# Reshaping a nanobody against HPr

An arginine sits near the start of a helix on HPr, offering a binder both a positive charge and a long side chain to lean against. Nearby, an isoleucine and a pair of methionines form a greasy patch. Our target is this phosphocarrier protein from Bacillales, and our binder is a nanobody.

The target sequence: MEKSFKITTAEGLHARPATILVSSVSPFTASVELLYNNKSVNLKSIMGVMAQAVPAGAVVTISANGTDAEELISKVTEVIISQGLGEEC

The starting nanobody: EVQLQASGGGLVQPGGSLRLSCAASGIISSLDYVSWYRQAPGKQREVVATIFSDGGTIYQDSVEGRFTISRDMAKNTVYLQMNSLKPEDTAVYFCNAFRLRPGIDEYWGQGTQVTVSS

In silico complex, binder last:
């Protein structure tokens, strides 16, 4: 299960946006990755997300695998939009 | 060098309260934010609450309204006030901190056990 987003925060996925994103998915059992620039990181790791250095305007893909993957993708989509982190693309 | 020490765990009945403390030793003034994590038996470690250097906070949905993260700058301590505790809050609780400058440094404390028995 995967979905792509354009990141719209001025600082990209730095500390606060990264923490918001990680917190939204951490309760789920599915494995989840953030794909950017041909690299994937564990989306449950704040350090990993910040190290990706995702800039404003970048397109990222969130990929989840597991029994609750659909719910995870739905939740992270809701959070990205409601918190102003990005747009579906 | 920063070391974190979590304390305040214990056994409590459902509906009860606990306050966890994460005390920093060493130089804490450069920490940019502090998080509480928890890990229940058989589950992955998850982020529960975060407080940023500007005082902003973020909570996991399942604890929002029940848990409050705060800090005391004079004591170099971050607290997690846990109210209305439920059996599903049973876990080992860890504190975690980041220093974002000059590079990104991550610090972890030892865990403190919270048990909510029905």
């Amino acid at each position: 299960m995967e979905k792509s987003f354009k990141i719209t925060t001025a600082e990209g996925l730095h500390a606060r946006p990264a923490t918001i994103l990680v917190s939204s998915v951490s309760p789920f059992t599915a494995s989840v990755e953030l794909l950017y620039n041909n690299k994937s990181v564990n989306l449950k790791s704040i350090m990993g997300v910040m190290a990706q250095a995702v800039p404003a305007g970048a397109v990222v893909t969130i990929s989840a695998n597991g029994t609750d993957a659909e719910e995870l993708i739905s939740k992270v989509t809701e959070v990205i939009i409601s918190q102003g982190l990005g747009e579906e693309c | 060098e920063v070391q974190l020490q979590a304390s305040g765990g214990g056994l409590v009945q459902p509906g009860g309260s606990l306050r966890l403390s994460c005390a920093a030793s060493g130089i804490i003034s450069s920490l940019d934010y502090v998080s509480w994590y928890r890990q229940a038996p058989g589950k992955q470690r998850e982020v529960v609450a975060t407080i940023f250097s500007d005082g902003g906070t973020i909570y996991q949905d399942s604890v929002e309204g029940r848990f409050t993260i705060s800090r005391d700058m004079a004591k170099n301590t971050v607290y997690l006030q846990m109210n209305s505790l439920k059996p599903e809050d049973t876990a080992v609780y860890f504190c975690n901190a980041f220093r974002l400058r000059p590079g990104i440094d991550e610090y972890w404390g030892q865990g403190t056990q919270v048990t909510v028995s029905s």

Residues are numbered sequentially along each chain, without an antibody numbering scheme. All structures here are computed, and every effect comes from comparing predicted interfaces, with nothing measured.

At the start, the nanobody's CDR2 lies against the target's R16, T19 and I20. CDR3 covers the target's I46, M47 and M50, with Y33 of CDR1 alongside, while framework residues reach the target's S26, P27, K44 and K75. Each variant is built from the running best and compared with it.

## G56->Y and I58->V

Do G56->Y and I58->V, both in CDR2, raise predicted binding, lower it or leave it unchanged? They raise it.

Glycine has no side chain and only grazes the target's R16, whereas tyrosine rests against it. V58, though smaller than isoleucine, keeps the contacts with the target's T19 and I20. Aromatic rings make good partners for arginine, so the tyrosine is a plausible source of the gain, but the substitutions are not tested separately. This variant becomes the running best.

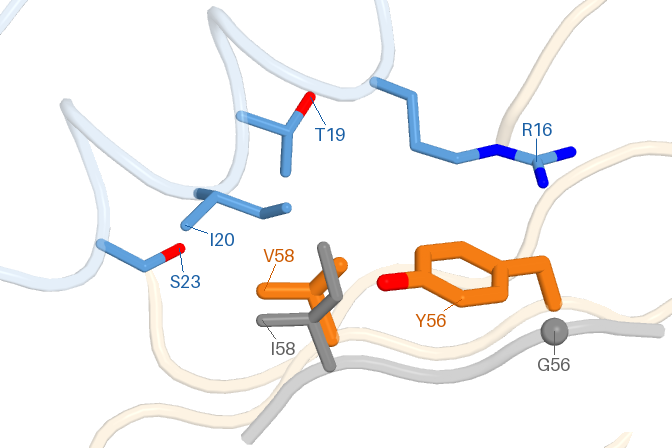
G56->Y and I58->V beside the target's R16, T19, I20 and S23, with old side chains in gray, new ones in orange and target residues in blue. Dashes in these pictures mark polar contacts in a single prediction; the description keeps to bonds found in a majority of the models.

## R101->P

Is the R101->P variant predicted to bind worse than the running best? No, it is about equivalent.

Neither arginine nor proline makes lasting contact with the target from this CDR3 position, which may explain the tolerance. Elsewhere, the binder's Y33 loses the target's A15 and its I104 loses the target's M50, at no evident cost. R101 stays.

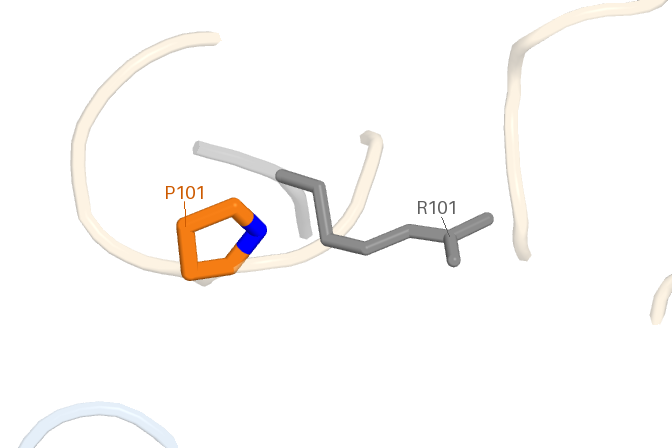
R101->P, with the old binder laid onto the new pose and no target residue close enough to draw.

## F98->H

Is F98->H harmful or helpful? Very harmful, according to the prediction.

In the running best, F98 of CDR3 nestles against the target's I46, M47 and M50. With histidine, the nanobody can no longer be placed reliably. A smaller, more polar ring is probably a poor match for these oily side chains, and F98 is kept.

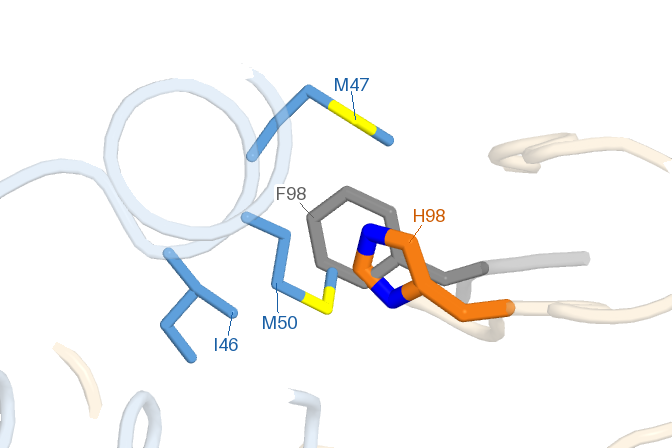
F98->H beside the target's I46, M47 and M50.

## E106->D

If we make E106->D, do we lose predicted affinity? Yes, it falls sharply.

E106 of CDR3 lies against the target's M47, and the aspartate variant has no dependable binding pose. The charge is the same, but the side chain is a carbon shorter, perhaps leaving less nonpolar surface for the methionine. That contact hardly explains so large a drop, though. E106 stays.

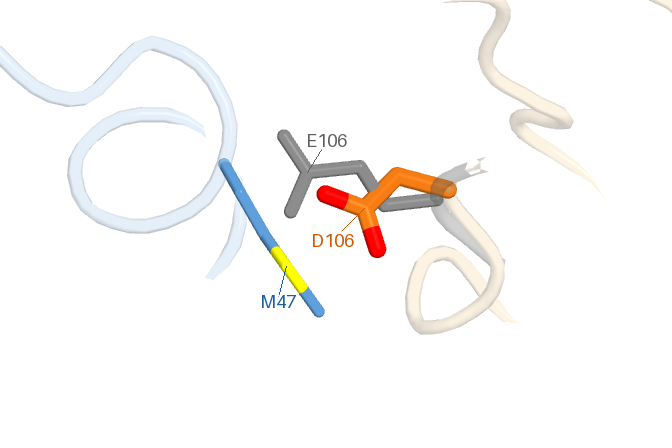
E106->D near the target's M47, with the variant laid onto the earlier design's pose.

## T50->R and Y56->Q

Do T50->R and Y56->Q improve predicted binding? No, they make it much worse.

In CDR2, the binder's T50 sits against the target's T19, and Y56 against its R16. The variant yields no trustworthy complex. A long, charged arginine could crowd the space that threonine fills, and glutamine gives up the aromatic face. Either might be responsible, and neither is kept.

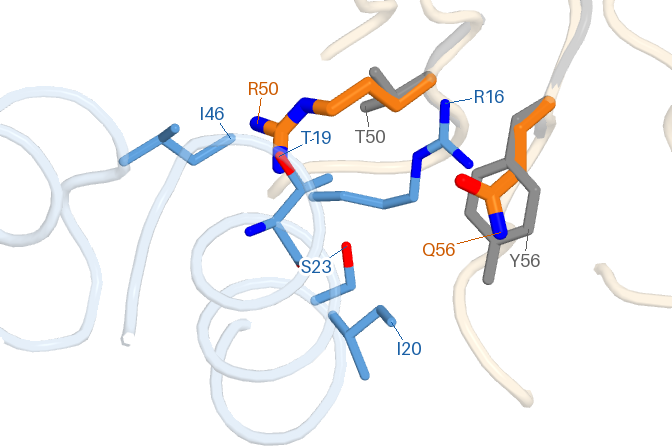
T50->R and Y56->Q, laid onto the earlier design's pose near the target's R16, T19, I20, S23 and I46.

## Y56->W and F98->H

If Y56->W and F98->H went into the binder, would the modelled complex be more or less stable? Far less stable.

These substitutions replace the rings that meet the target's R16 and its methionine patch, and the prediction cannot settle on a pose. F98->H already does this alone, so we learn little about tryptophan except that it offers no rescue. Both are dropped.

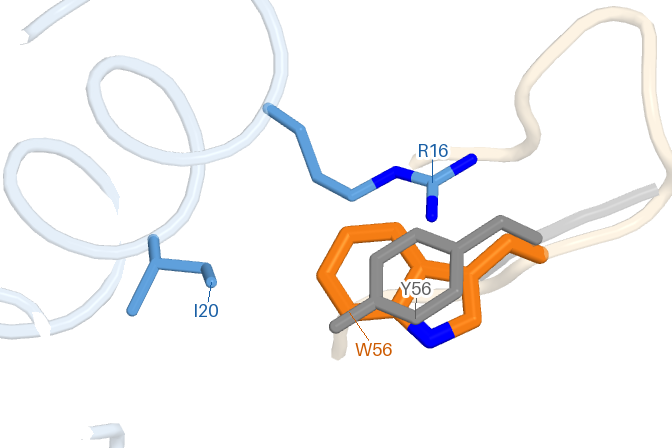
Y56->W beside the target's R16 and I20.

## Y33->T and E106->I

How do Y33->T and E106->I affect predicted binding? They decrease it.

In the running best, Y33 of CDR1 touches the target's A15, I46 and M50, while threonine holds no lasting contact. I106 still meets the target's M47, so that contact needs no charge. Elsewhere, the binder's V58 loses the target's T19 and its I104 loses the target's M50. The cost cannot be assigned to either substitution, and the running best stands.

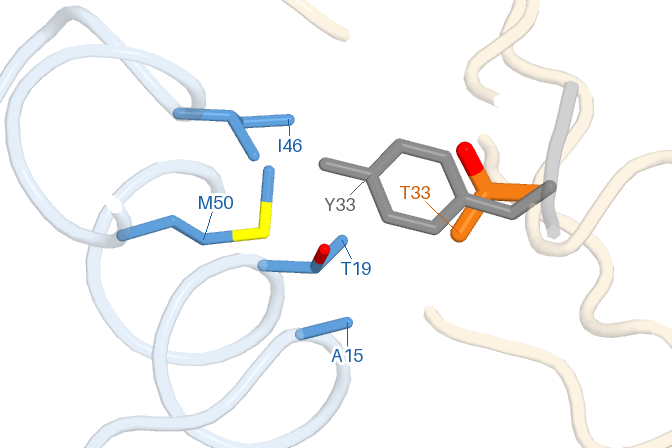
Y33->T near the target's A15, T19, I46 and M50.

## Y56->H and F98->T

Is the variant with Y56->H and F98->T a worse binder than the running best? Yes, it is predicted to be far worse.

Its position on the target becomes uncertain. Histidine offers the target's R16 a smaller ring, and threonine brings a hydroxyl to the greasy patch of I46, M47 and M50. The latter echoes the trouble with a polar residue at binder position 98, though this pair cannot isolate it. Neither is carried forward.

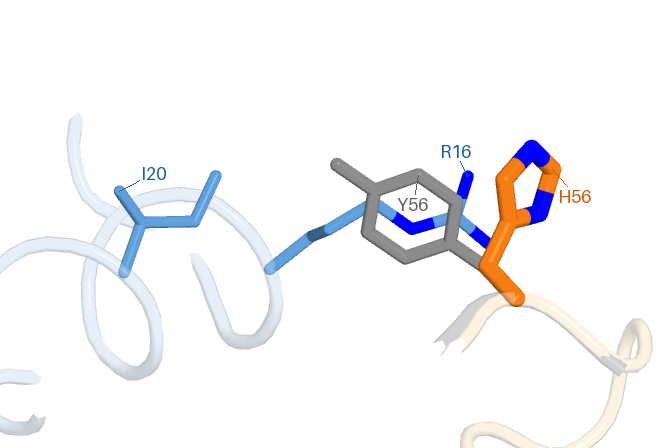
Y56->H near the target's R16 and I20, with the variant laid onto the earlier design's pose.

## D54->W and L100->M

Do D54->W and L100->M help or harm? In the prediction, they do great harm.

D54 of CDR2 forms a salt bridge with the target's R16, and L100 of CDR3 leans on the target's M50. No convincing pose emerges for the variant. Swapping an acid for bulky, neutral tryptophan looks more disruptive than swapping leucine for methionine, but that is an inference from chemistry. Both original residues stay.

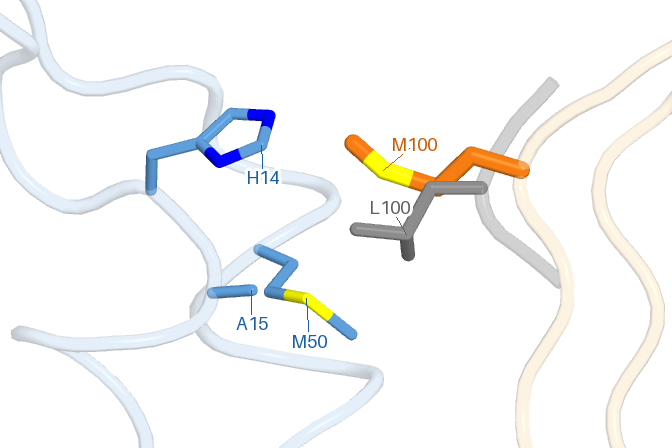
L100->M near the target's H14, A15 and M50, with the variant laid onto the earlier design's pose.

## Y33->R

Does Y33->R cost us affinity? Yes, the predicted loss is large.

The tyrosine faces the target's A15, I46 and M50, all nonpolar, and with arginine the complex is no longer modelled with confidence. These neighbors cannot offset a positive charge, which probably makes arginine costly to bury. The substitution is discarded.

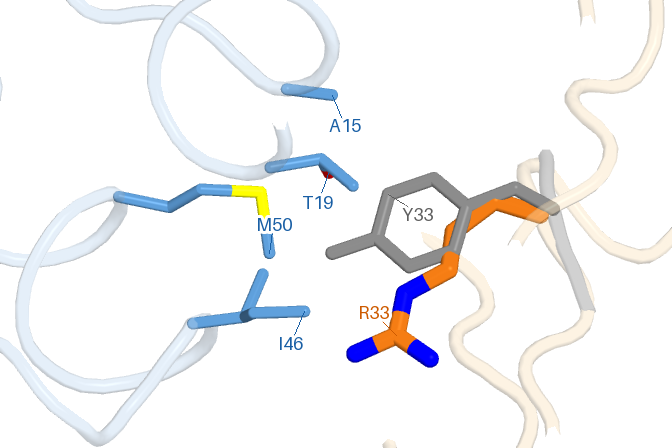
Y33->R, laid onto the earlier design's pose near the target's A15, T19, I46 and M50.

## Y33->V and F98->V

Do Y33->V and F98->V improve binding? Yes, the prediction says they do.

V33 only brushes the target's A15 and M50, and no longer reaches I46. V98 keeps the target's M50 but gives up I46 and M47, and the binder's I104 loses M50 as well. A thinner set of contacts does not explain the gain, although both new side chains are at least nonpolar, like the surface they face. This variant becomes the running best.

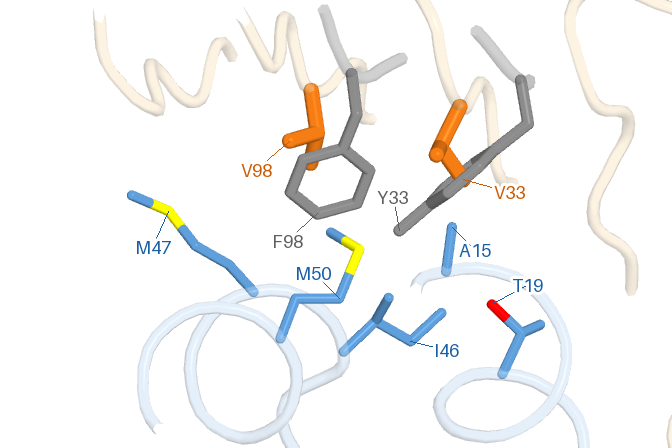
Y33->V and F98->V beside the target's A15, T19, I46, M47 and M50.

## V98->F

With V98->F in the binder, is the complex expected to be more or less stable? Much more stable.

Where valine reaches only the target's M50, phenylalanine spans I46, M47 and M50, and the binder's I104 regains its contact with M50. The larger ring seems to fill the patch better. This is the new running best.

It differs from the design of two steps ago only by Y33->V, so that substitution is favorable in its own right. Perhaps valine leaves F98 more room without adding polarity, though the contacts do not establish this.

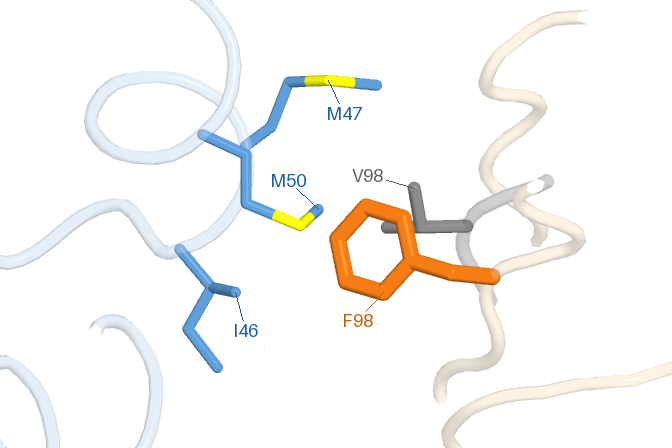
V98->F against the target's I46, M47 and M50.

## F98->Y

Does F98->Y increase predicted binding, decrease it or leave it alone? It decreases it.

Tyrosine keeps the contacts with the target's I46, M47 and M50, and even adds a hydrogen bond to the backbone of M47. That bond may not repay the cost of taking a hydroxyl out of water and fitting it into a nonpolar site. F98 stays.

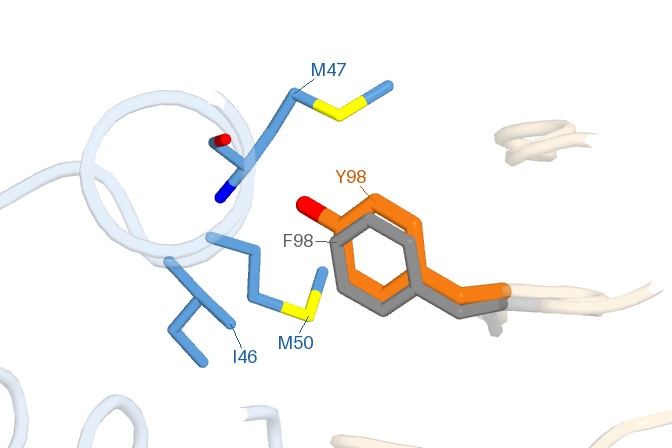
F98->Y against the target's I46, M47 and M50.

## D54->S and Y56->D

Does the variant with D54->S and Y56->D bind worse than the running best? Yes, by a wide margin in the prediction.

The pair removes both the acid that bridges to the target's R16 and the ring that rests on it, and no reliable pose remains. The new aspartate at binder position 56 does not compensate, suggesting that a negative charge merely somewhere nearby is not enough. Neither substitution is kept.

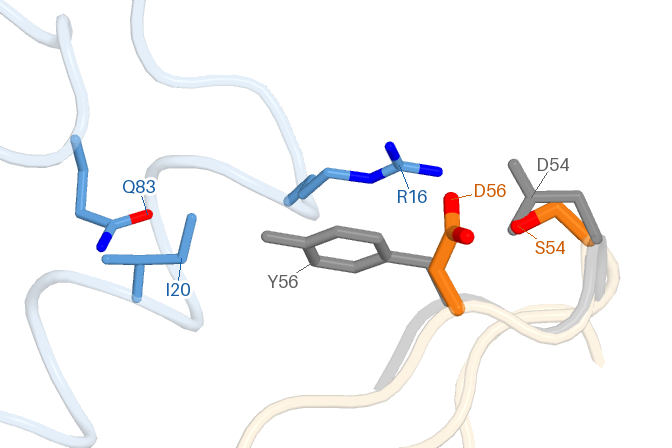
D54->S and Y56->D, laid onto the earlier design's pose near the target's R16, I20 and Q83.

## Y56->W

Is Y56->W on its own harmful or helpful? Harmful, going by the prediction.

Tryptophan keeps tyrosine's contact with the target's R16 and extends to its I20. The added contact brings no benefit and does not explain the loss, though the bulkier ring may fit less comfortably. Y56 stays.

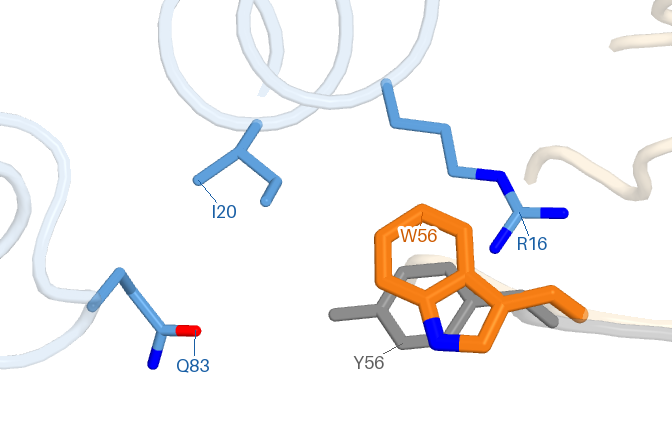
Y56->W beside the target's R16, I20 and Q83.

## D54->N

If we make D54->N, does affinity suffer? Yes, it is predicted to drop steeply.

Asparagine has nearly the shape of aspartate but no charge, so it cannot form the salt bridge with the target's R16. This small change is enough to leave the binding pose unresolved, which points to the charge itself as important. D54 is kept.

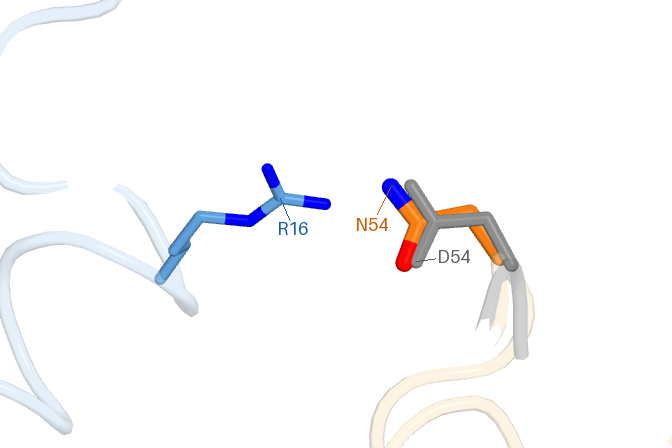
D54->N near the target's R16, with the variant laid onto the earlier design's pose.

## Y56->G and L100->R

Do Y56->G and L100->R strengthen predicted binding? No, they weaken it greatly.

Glycine loses tyrosine's hold on the target's R16, and arginine only skims the target's M50, where leucine sat snugly. The binder's I104 also shifts from the target's M50 to its A51. Packing thins in both regions, so either substitution could contribute, and both are dropped.

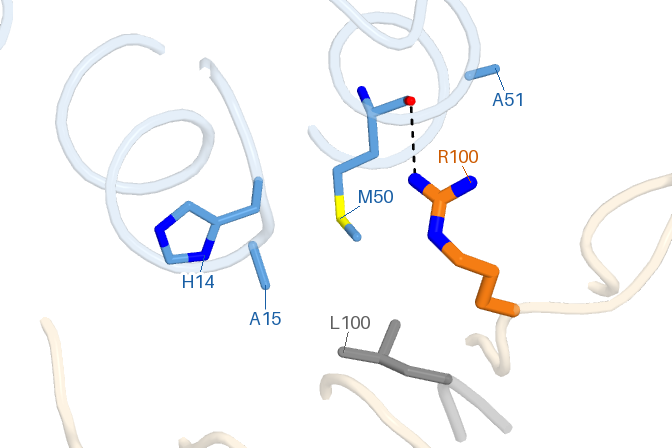
L100->R near the target's H14, A15, M50 and A51.

## What HPr wants from a binder

The best design overall comes from the V98->F step and carries Y33->V, G56->Y and I58->V relative to the start. Its interface is modelled confidently, and it is predicted to bind far better than the starting nanobody.

The final sequence: EVQLQASGGGLVQPGGSLRLSCAASGIISSLDVVSWYRQAPGKQREVVATIFSDGYTVYQDSVEGRFTISRDMAKNTVYLQMNSLKPEDTAVYFCNAFRLRPGIDEYWGQGTQVTVSS

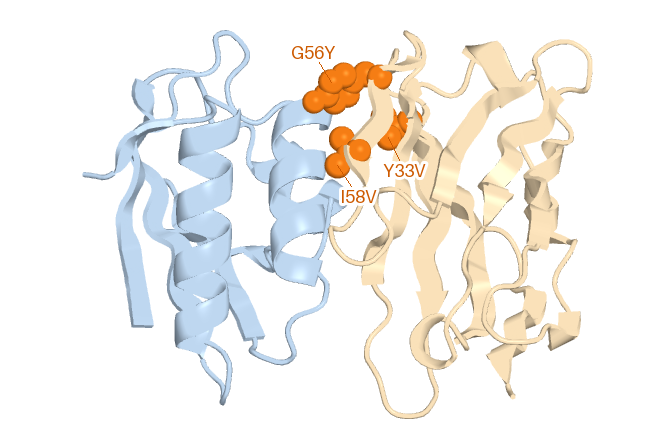
The final complex, with the target in pale blue, the binder in pale orange and the side chains that differ from the start as orange spheres.

Around the target's R16, the predictions favor an acid at binder position 54, and every variant that removes it fares badly. They prefer tyrosine to tryptophan at binder position 56. The binder's F52, T50 and V58 cover the adjoining stretch of the target, from A15 to I20.

Over the target's I46, M47 and M50, they favor nonpolar side chains: phenylalanine at binder position 98, flanked by L100 and I104, and a small valine at position 33. E106 is not among the final contacts, yet shortening it is costly in an earlier design.

The framework completes the predicted interface, though no variant tests it. The binder's Q44 hydrogen-bonds to the target's K44, its V47 makes a backbone hydrogen bond with the target's S26, and its D61 pairs with the target's K75.

The predictions argue against neutralizing the binder's D54, putting a polar ring at position 98 or placing arginine at position 33. They also caution against adding contacts for their own sake: both Y98 and W56 gain an interaction, and both are predicted to bind less well.